User: What is the target, and where does the binder sit on it?

Model: The target is glycerol-3-phosphate dehydrogenase 1-like protein. The site is largely helical, with a hydrophobic face bordered by loops and charged side chains. The binder is an 86-residue minibinder that meets it with an acidic N-terminal loop and its first two helices. Every structure here is computed, and every statement about binding is a prediction from a modeled interface, not a measurement.

User: This is the target sequence: MAAAPLKVCIVGSGNWGSAVAKIIGSNVKTLQKFSSTVKMWVFEETVNGRKLTDIINNDHENVKYLPGHKLPENVVAVPNLSEAVQDADLLVFVIPHQFIHKICDEITGRVPEKALGITLIKGIDEGPDGLKLISDIIREKMGIDISVLMGANIASEVAAEKFCETTIGSKVMQNGLLFKELLQTPNFRITVVDDADTVELCGALKNIVAVGAGFCDGLRCGDNTKAAVIRLGLMEMIAFAKIFCKGQVSTATFLESCGVADLITTCYGGRNRRVAEAFARTGKTIEELEKELLNGQKLQGPQTSAEVYRILRQKGLLDKFPLFTAVYQICYEGRPVTQMLSCLQSHPEHI

And this is the starting binder: GDDDDDDIDEELSRFMAFFSSRMREFRRKYIKKAKPKGIDPDAVYEKILLKFVEFLTKFAEKFKKNGGDFTEDDMEDFFDEFLEEI

The two are predicted to dock like this:
């Protein structure tokens, strides 16, 4: 007899989690390898007098986080986290990165021993030895193999089935290919690489560069200056990966969707760029602009720059990362935004 | 997950995917040509990557100023010009 179908749980239900749930729900209906029911952990909350889990399960729409898109009927919202994960063979982590420790602590020991994971979480953390990848936290706390998925993937456009590419990084190639089978559609094209740490770092570090690009836009420095910020930012991303990733770093990975394509897209359109531009023009704090422009939601780029700054400081490497350092100092230490120009003028990569 | 995407231009994202796909094809062809000659592909990729990001940035600036009125032939011509530089 064939092995039992693999059960999938999506841990998270924001816009990206819901867009991915739409893909997975549709794919598993036609793929015998996977169970036809997909659980999605949905943090319980009330929307206009109804529980969001009831809205999703009865109306098949996440009206709060992905309005206007129907979810497949086989995507089942589950408010209890332990119940959502208890039988999961495959876990998809798509929560804000600050919650990963708490969620892992709550579910470790409550998933099947052979469970596998994939994280879509953009961000990093800090550990006693410096850099701590989100995938490392999951792997260490739960004892499971974990792949990563990163790319320039706009949740509403993915839900609308508009064409895009993404990158899966996996330390165990068979697992990366399994998640590709689960997630790939005609319009969601997946490349799998074995350089997982680089894929994950690209997703986090690009946001620092996007803040720098936004500062440049706010100063009205012109196209050539913005291009230099992006180029030098990429050089610092590569250098950071070469220092902090375990194993070899493939420069070819930076040519994938998770790399320069995502970097450029984010530097010309993302929220980090927009808020950083407003910061440079208005003099308002990041917190004020989060309230005004993002309805109080937190930007990732400034937070990541603080994490990277502390890691580099701990290792005595600040001098090798002047752009990352300048972004942090402008955001949090009151340095003038014009310090971006000074850091470009004296950057050690003056070739 | 990631709320960075609210402001990203759909057309720009599609053009970046087009160029990434063409770069992937170029890498495959380059590896076939370079391996028999003993050239280490990774030693060359960093230079190519820096020129590629410069190319993508130039395109993004053109897109910002002129909108998304580029044909597939335009995109192929842009990429061919880039290939002649490297």
């Amino acid at each position: 007899m064939a092995a039992a179908p693999l059960k999938v749980c999506i841990v998270g239900s924001g816009n990206w989690g819901s867009a991915v749930a739409k893909i997975i729900g549709s794919n598993v209906k036609t793929l015998q390898k996977f169970s036809s029911t997909v659980k999605m952990w949905v943090f319980e909350e009330t929307v206009n007098g109804r529980k969001l889990t009831d809205i999703i399960n009865n109306d098949h729409e996440n009206v709060k986080y992905l309005p206007g898109h129907k979810l497949p009927e086989n995507v089942v919202a589950v408010p209890n986290l332990s119940e959502a994960v208890q039988d999961a063979d495959l876990l998809v982590f798509v929560i804000p990165h600050q919650f990963i420790h708490k969620i892992c602590d709550e579910i470790t020991g409550r998933v099947p021993e052979k469970a596998l994971g994939i994280t879509l979480i953009k961000g990093i953390d800090e550990g006693p030895d410096g850099l701590k990848l989100i995938s490392d936290i999951i792997r260490e706390k739960m004892g499971i193999d974990i792949s990563v998925l990163m790319g320039a993937n706009i949740a509403s456009e993915v839900a609308a089935e508009k064409f895009c590419e993404t990158t899966i990084g996996s330390k165990v190639m068979q697992n990366g290919l399994l998640f590709k089978e689960l997630l790939q559609t005609p319009n969601f094209r997946i490349t799998v690489v074995d350089d997982a740490d680089t894929v994950e770092l690209c997703g986090a570090l690009k946001n620092i560069v996007a803040v720098g690009a936004g500062f440049c836009d706010g100063l009205r420095c012109g196209d050539n200056t913005k291009a230099a910020v992006i180029r030098l930012g990429l050089m610092e991303m590569i250098a950071f990966a070469k220092i902090f990733c375990k194993g070899q770093v493939s420069t070819a990975t930076f040519l994938e969707s998770c790399g320069v394509a995502d970097l450029i897209t984010t530097c010309y359109g993302g929220r980090n760029r927009r808020v950083a531009e407003a910061f440079a023009r208005t003099g308002k704090t990041i917190e004020e602009l989060e309230k005004e422009l993002l309805n109080g939601q937190k930007l990732q780029g400034p937070q990541t720059s603080a994490e990277v700054y502390r890691i580099l400081r701990q290792k005595g490497l600040l001098d090798k990362f002047p752009l990352f350092t300048a972004v942090y100092q402008i955001c949090y230490e009151g340095r003038p935004v014009t310090q971006m120009l000074s850091c470009l003028q004296s950057h050690p990569e003056h070739i | 997950g990631d709320d960075d995407d609210d402001d990203i231009d759909e057309e720009l994202s599609r053009f970046m995917a087009f160029f990434s796909s063409r770069m992937r094809e170029f890498r495959r062809k380059y590896i076939k040509k370079a391996k028999p000659k003993g050239i280490d592909p990774d030693a060359v990729y960093e230079k190519i990557l820096l020129k590629f990001v410069e190319f993508l940035t130039k395109f993004a600036e053109k897109f910002k100023k002129n909108g998304g009125d580029f044909t597939e032939d335009d995109m192929e011509d842009f990429f061919d010009e880039f290939l002649e530089e490297i």

How do they fit together?

Model: The binder's loop aspartates reach the target's K206, R271 and R274. Binder residues M16 and M23 in helix 1, with L49, F52, V53 and L56 in helix 2, cover a hydrophobic patch including the target's L234, L255, V260 and I264. Farther along helix 2, the binder's T57, A60 and E61 surround target Y268. This design is the first template, meaning the best so far, on which each variant is built.

User: What does L49Y do in helix 2?

Model: It is predicted to weaken binding. The leucine nestles among target residues L234, I238, F254, L255 and V260. Tyrosine adds a hydrogen bond to the F254 backbone but loses L234 and I238, while the binder's F52 loses target V260. The new polar contact apparently does not repay the lost hydrophobic fit, and L49 stays.

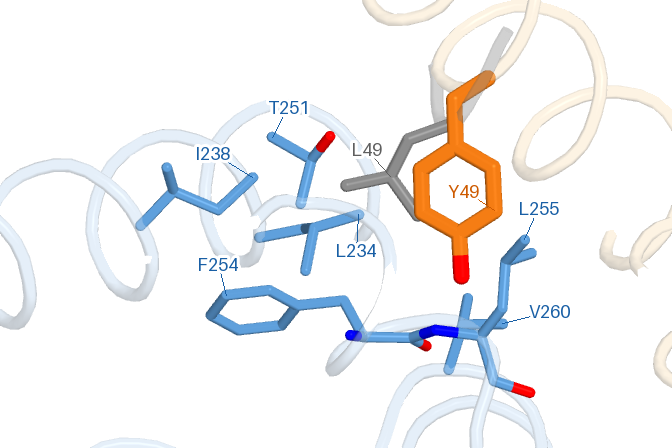
L49Y beside target L234, I238, F254, L255 and V260, with the old side chain in gray, the new one in orange and target residues in blue. Throughout, dashed lines are the polar contacts of just the one model drawn; only those that persist from model to model count as bonds in the text.

User: How about I8L+R14Q+F52L+K64E?

Model: Predicted binding is essentially unchanged. In the loop, L8 keeps the isoleucine's contacts with target I154, T265 and G269 and adds A152 and T266. Q14, like the arginine, only grazes the target. In helix 2, L52 largely withdraws from target L255 and V260, and E64 trades a salt bridge with target D223 for contact with Y268. Gains and losses may cancel, and the template is kept.

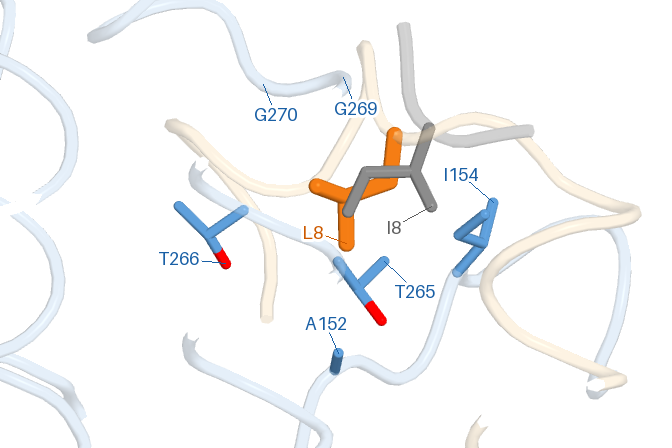
I8L with target A152, I154, T265, T266 and G269.

User: And L12R+R27L+L56F+A60L?

Model: This variant is predicted to diminish binding sharply. In helix 1, L27 gives up the arginine's salt bridge to target E256 and its hydrogen bond to the A252 backbone. F56 retains target I264 but loses V260, while R12 and L60 both lie against target Y268. Lost polar anchoring and crowding near that ring are plausible causes, but the four substitutions cannot be separated. None is kept.

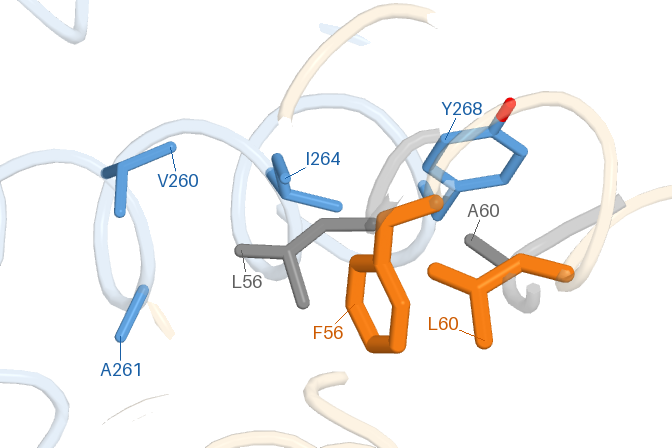
L56F and A60L near target V260, A261, I264 and Y268.

User: What happens with E61D alone?

Model: It leaves predicted binding about where it was. The shorter acid in helix 2 still touches and hydrogen-bonds to target Y268, and still sits close to the like charge of target D223. Either length seems to serve, so the template retains E61.

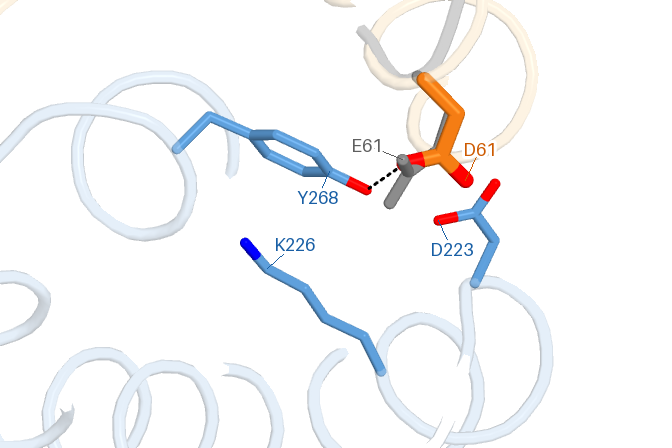
E61D beside target D223, K226 and Y268.

User: What about D4Y, in the loop?

Model: No real change in binding is predicted. The aspartate forms a salt bridge with target K206, a hydrogen bond with N272 and a backbone hydrogen bond with R271. Tyrosine instead rests against target I154, T265 and T266 and hydrogen-bonds to D262 and T266, while the binder's D7 loses its bridge to target R274. One set of interactions seems to replace another of similar worth. D4 remains.

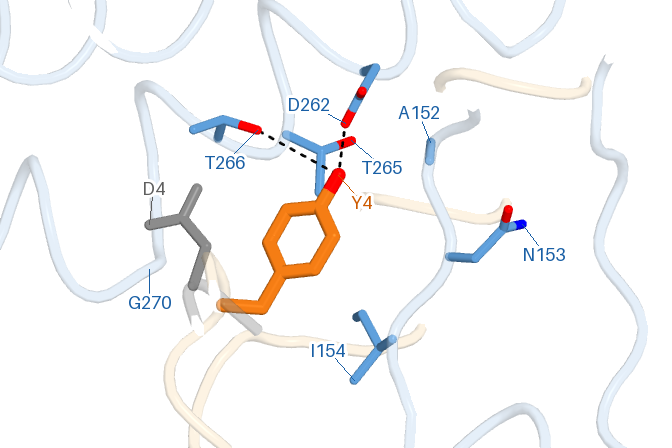
D4Y among target I154, D262, T265 and T266.

User: How does D5G+E46A+L50M+E61R fare?

Model: It is predicted to weaken binding greatly, and the binder shifts position. G5 keeps only a faint touch on target I154. A46 meets target T251 but cannot form the glutamate's salt bridge with K242, and R61 loses the hold on target Y268 without pairing with nearby D223. M50 touches target M235 as the leucine does. Loosening both ends of helix 2 and the loop together may explain the shift. The template stands.

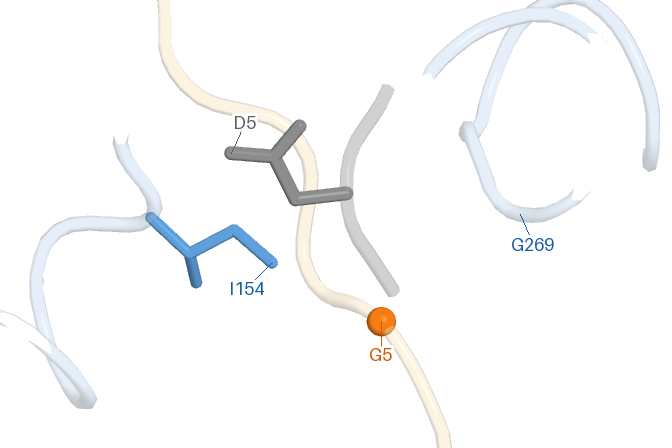
D5G near target I154 and G269, with the old binder laid onto the new pose.

User: What does D7Y do?

Model: Binding is predicted to hold steady. This loop aspartate forms a salt bridge with target R274. Tyrosine hydrogen-bonds to that arginine and to the L293 backbone, and also lies against target G270, R271 and L294. The broader contact probably offsets the lost charge pair, and the substitution is not adopted.

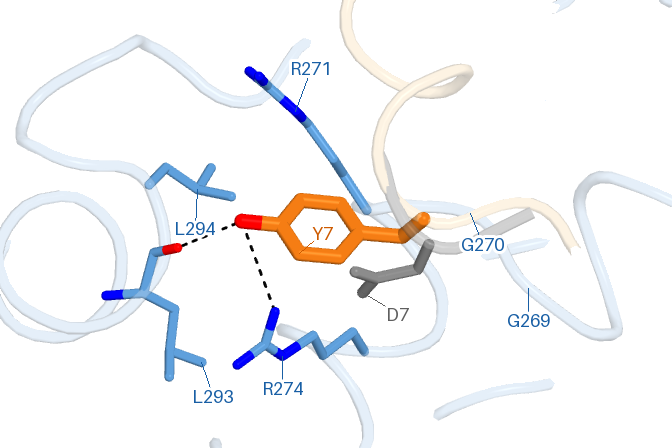
D7Y with target G270, R271, R274, L293 and L294.

User: And D2P+D4N+M16L+V53E?

Model: The combination is predicted to diminish binding severely. The binder has no reliable placement, so the new contacts cannot be described. In the template, D2 touches target K122, D4 pairs with K206, M16 covers A261 and I264, and V53 sits against L234, V260 and I264. Putting a charge into that hydrophobic patch makes V53E a reasonable suspect, though it is not isolated. The variant is dropped.

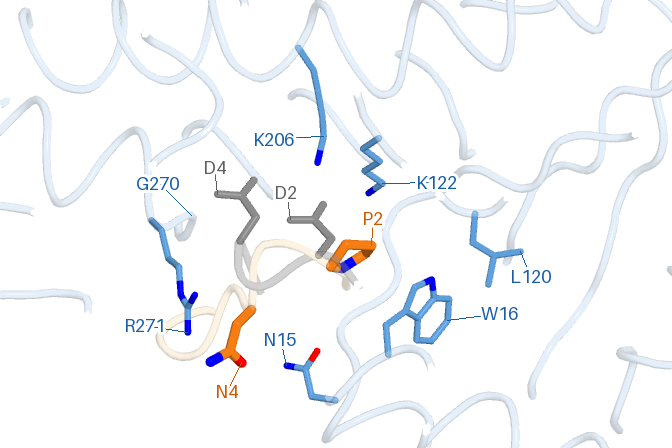
D4N and D2P shown with target N15, W16, K122, K206 and R271.

User: What about D3E+D4E+D6K+T57A?

Model: This set is predicted to weaken binding by a wide margin, with a shifted pose. The template's D3 and D6 form salt bridges with target R271, and D4 with K206. Afterwards E3 merely brushes target R274, and E4 and K6 find no lasting partner. In helix 2, A57 loses the threonine's contacts with target A227 and Y268. Preserving the charge at positions 3 and 4 does not preserve their contacts here, which suggests that the loop's geometry matters too. Nothing carries forward.

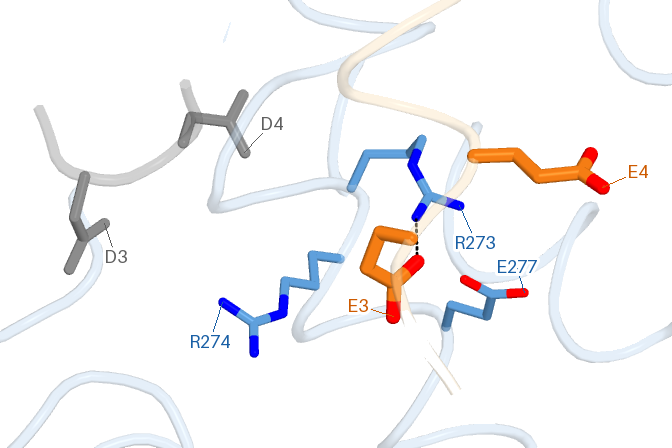
D4E and D3E with target R273, R274 and E277, the old binder laid onto the new pose.

User: How does D3W+Y45L+V53F+A60I compare?

Model: It comes out about level with the template in predicted binding. W3 loses the aspartate's links to target R271, and L45 keeps target T251 but not A252. F53 holds the valine's partners and extends to target I230 and R231, although the binder's L49 and L50 lose target L234 and M235, respectively. I60 stays against target Y268. Larger hydrophobic residues seem tolerable at 53 and 60, at least in this company, but the template stays.

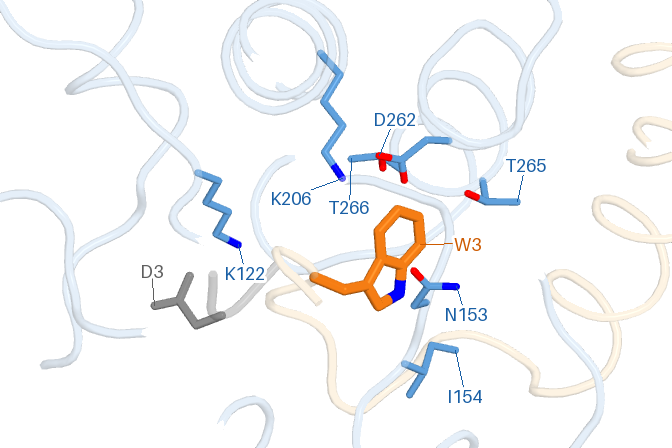
D3W with target K122, I154, K206 and D262, the old binder laid onto the new pose.

User: What does L12V do in helix 1?

Model: It is predicted to diminish binding markedly. The leucine only skims target Y268, and the valine only skims T265. Elsewhere, the binder's F52 loses target L255, E10 loses E157, and V53 moves from L234 toward I230 and R231. These contacts do not readily explain so large an effect. Valine's branched side chain is less suited to helices and might disturb how the binder's helices sit together. L12 is retained.

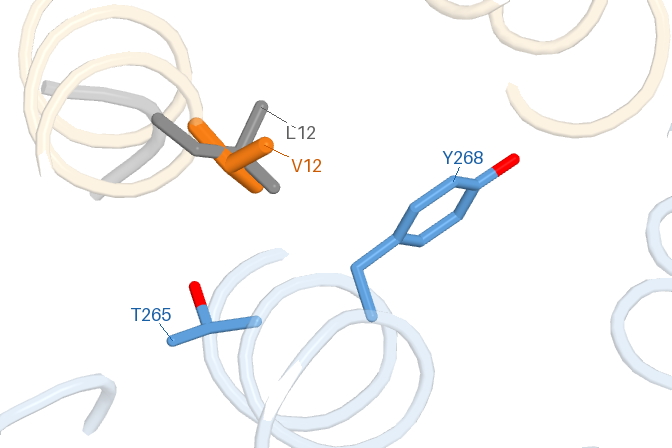
L12V near target T265 and Y268.

User: And D5F?

Model: This substitution is predicted to weaken binding. Phenylalanine keeps the aspartate's contact with target I154 and adds G269 and G270, but the binder's D7 loses its salt bridge with target R274, and R27 loses L255. That bridge is also lost with D4Y at no net cost, so it is unlikely to be the whole explanation. An acid may simply suit this basic neighborhood better, and D5 stays.

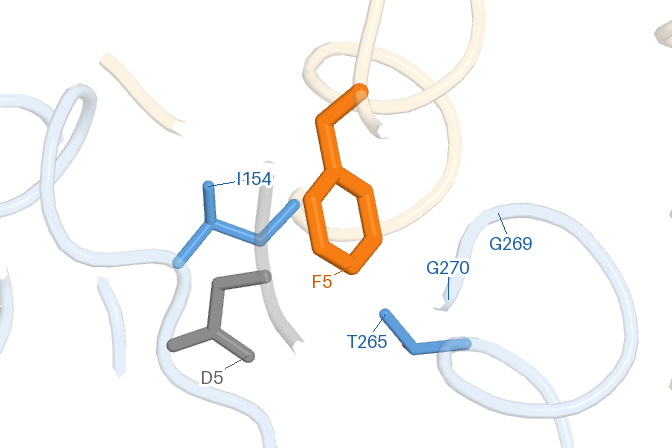
D5F beside target I154, T265, G269 and G270, with the old binder laid onto the new pose.

User: What about K47P, in helix 2?

Model: It is predicted to strengthen binding. Neither lysine nor proline makes a lasting contact with the target. However, the binder's D42 now rests against target T251 and hydrogen-bonds to its backbone. Proline restricts the backbone and can bend a helix, so it may reposition the stretch just before it, an indirect effect that remains an inference. This variant becomes the template.

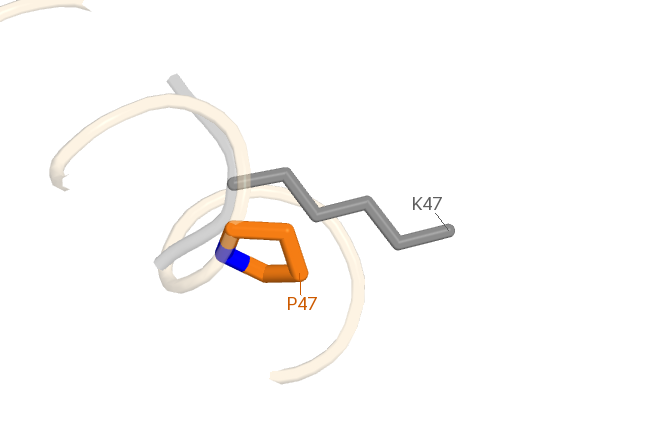
K47P, with no target residue close enough to be drawn.

User: What does A17L do on that template?

Model: Predicted binding stays much the same. The alanine in helix 1 has no steady partner, whereas leucine reaches target C164, E165 and S257, and the binder's S13 gains a hydrogen bond to the target's A152 backbone. Covering this fairly polar surface with leucine may be worth little. A17 is kept.

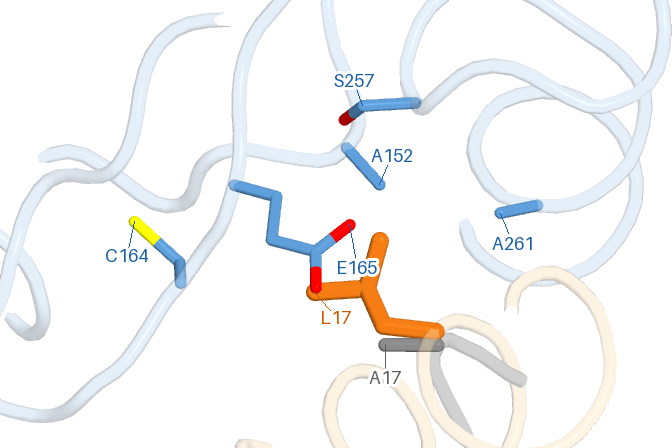
A17L next to target C164, E165 and S257.

User: How about S13W+R22K+M23L+E54V?

Model: Together they are predicted to boost binding. In helix 1, S13 hardly reaches the target, while W13 spreads across target C164, E165, A261 and T265. Position 22 makes no steady contact either way, and L23 touches target L255 as the methionine does. In helix 2, V54 stays against target R231 but gives up a salt bridge with it, and the binder's E10 loses its bridge to target K162. The tryptophan filling unused space is an attractive explanation, though no variant tests it alone. All four join K47P in the template.

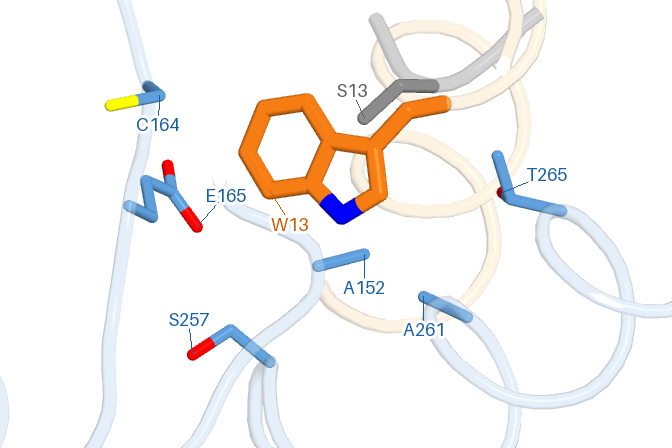
S13W among target C164, E165, A261 and T265.

User: What happens with A60G?

Model: It is predicted to diminish binding. The alanine's methyl group rests against target Y268, and glycine leaves only a slight touch. The binder's T57 gains a backbone hydrogen bond to Y268 and E10 regains its bridge to target K162, apparently without making up the difference. Lost packing and glycine's tendency to loosen a helix could both contribute. A60 stays.

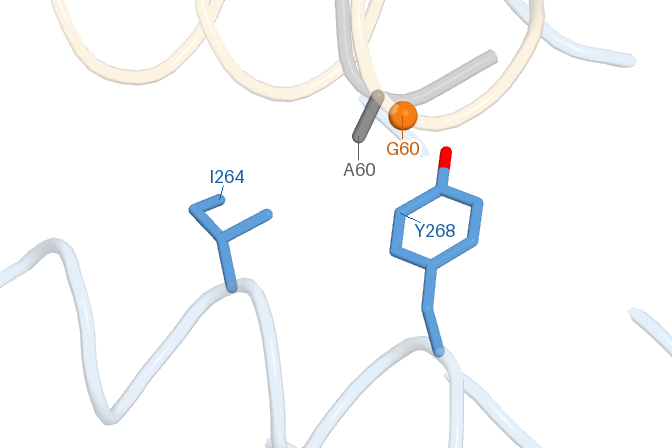
A60G beside target I264 and Y268.

User: And D5L+R24L+D42N+K64A?

Model: This variant is predicted to weaken binding substantially. In the current template, D5 forms salt bridges with target K122 and K206, which leucine cannot do. L24 keeps touching target L255 but loses the arginine's hydrogen bond to its backbone and the salt bridge with E256. N42 preserves the hydrogen bonds to target T251, and A64 gives up only a glancing contact with Y268. The lost charge pairs are the likeliest cause, though the substitutions are not separated. The template is unchanged.

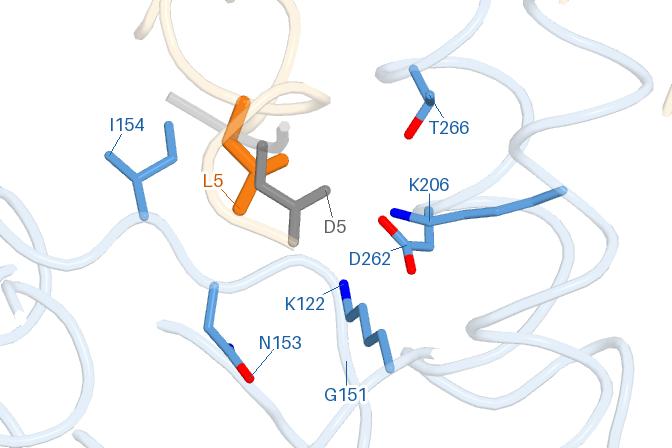
D5L near target K122, I154, K206 and D262.

User: Which design is best overall?

Model: The starting binder with S13W+R22K+M23L+K47P+E54V. It is predicted to bind more strongly than the start, and its interface is modeled with confidence.

Its sequence is: GDDDDDDIDEELWRFMAFFSSKLREFRRKYIKKAKPKGIDPDAVYEPILLKFVVFLTKFAEKFKKNGGDFTEDDMEDFFDEFLEEI

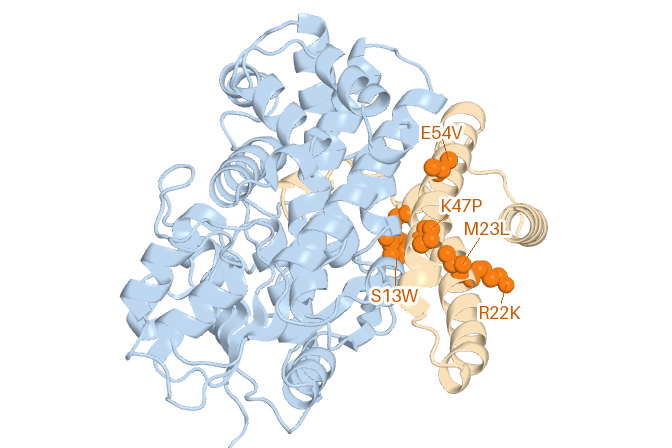
The whole final complex, with the target in pale blue, the binder in pale orange and side chains that differ from the start as orange spheres.

User: So what does this target want from a binder?

Model: The predictions favor a hydrophobic center with charged and polar anchors around it. Binder residues M16, L23, L49, L50, F52, V53 and L56 cover the patch around target L234, L255, V260 and I264, with leucine preferred to tyrosine at 49. The binder's L12, T57, A60 and E61 surround target Y268, and either acid serves at 61. Tryptophan at 13 belongs to a favorable combination, and proline at 47 appears to help indirectly, as D42 engages target T251.

At the edges, the predictions favor an acidic loop facing target K122, K206, R271 and R274, especially aspartate at 5, although tyrosine is tolerated at 4 or 7. The best design also pairs binder R24 with target E256, E46 with K242 and K65 with D223.

The predictions argue against valine at 12, glycine at 60, phenylalanine at 5 and removing several polar anchors at once. A charge at 53 is also suspect, though that evidence comes only from a combination.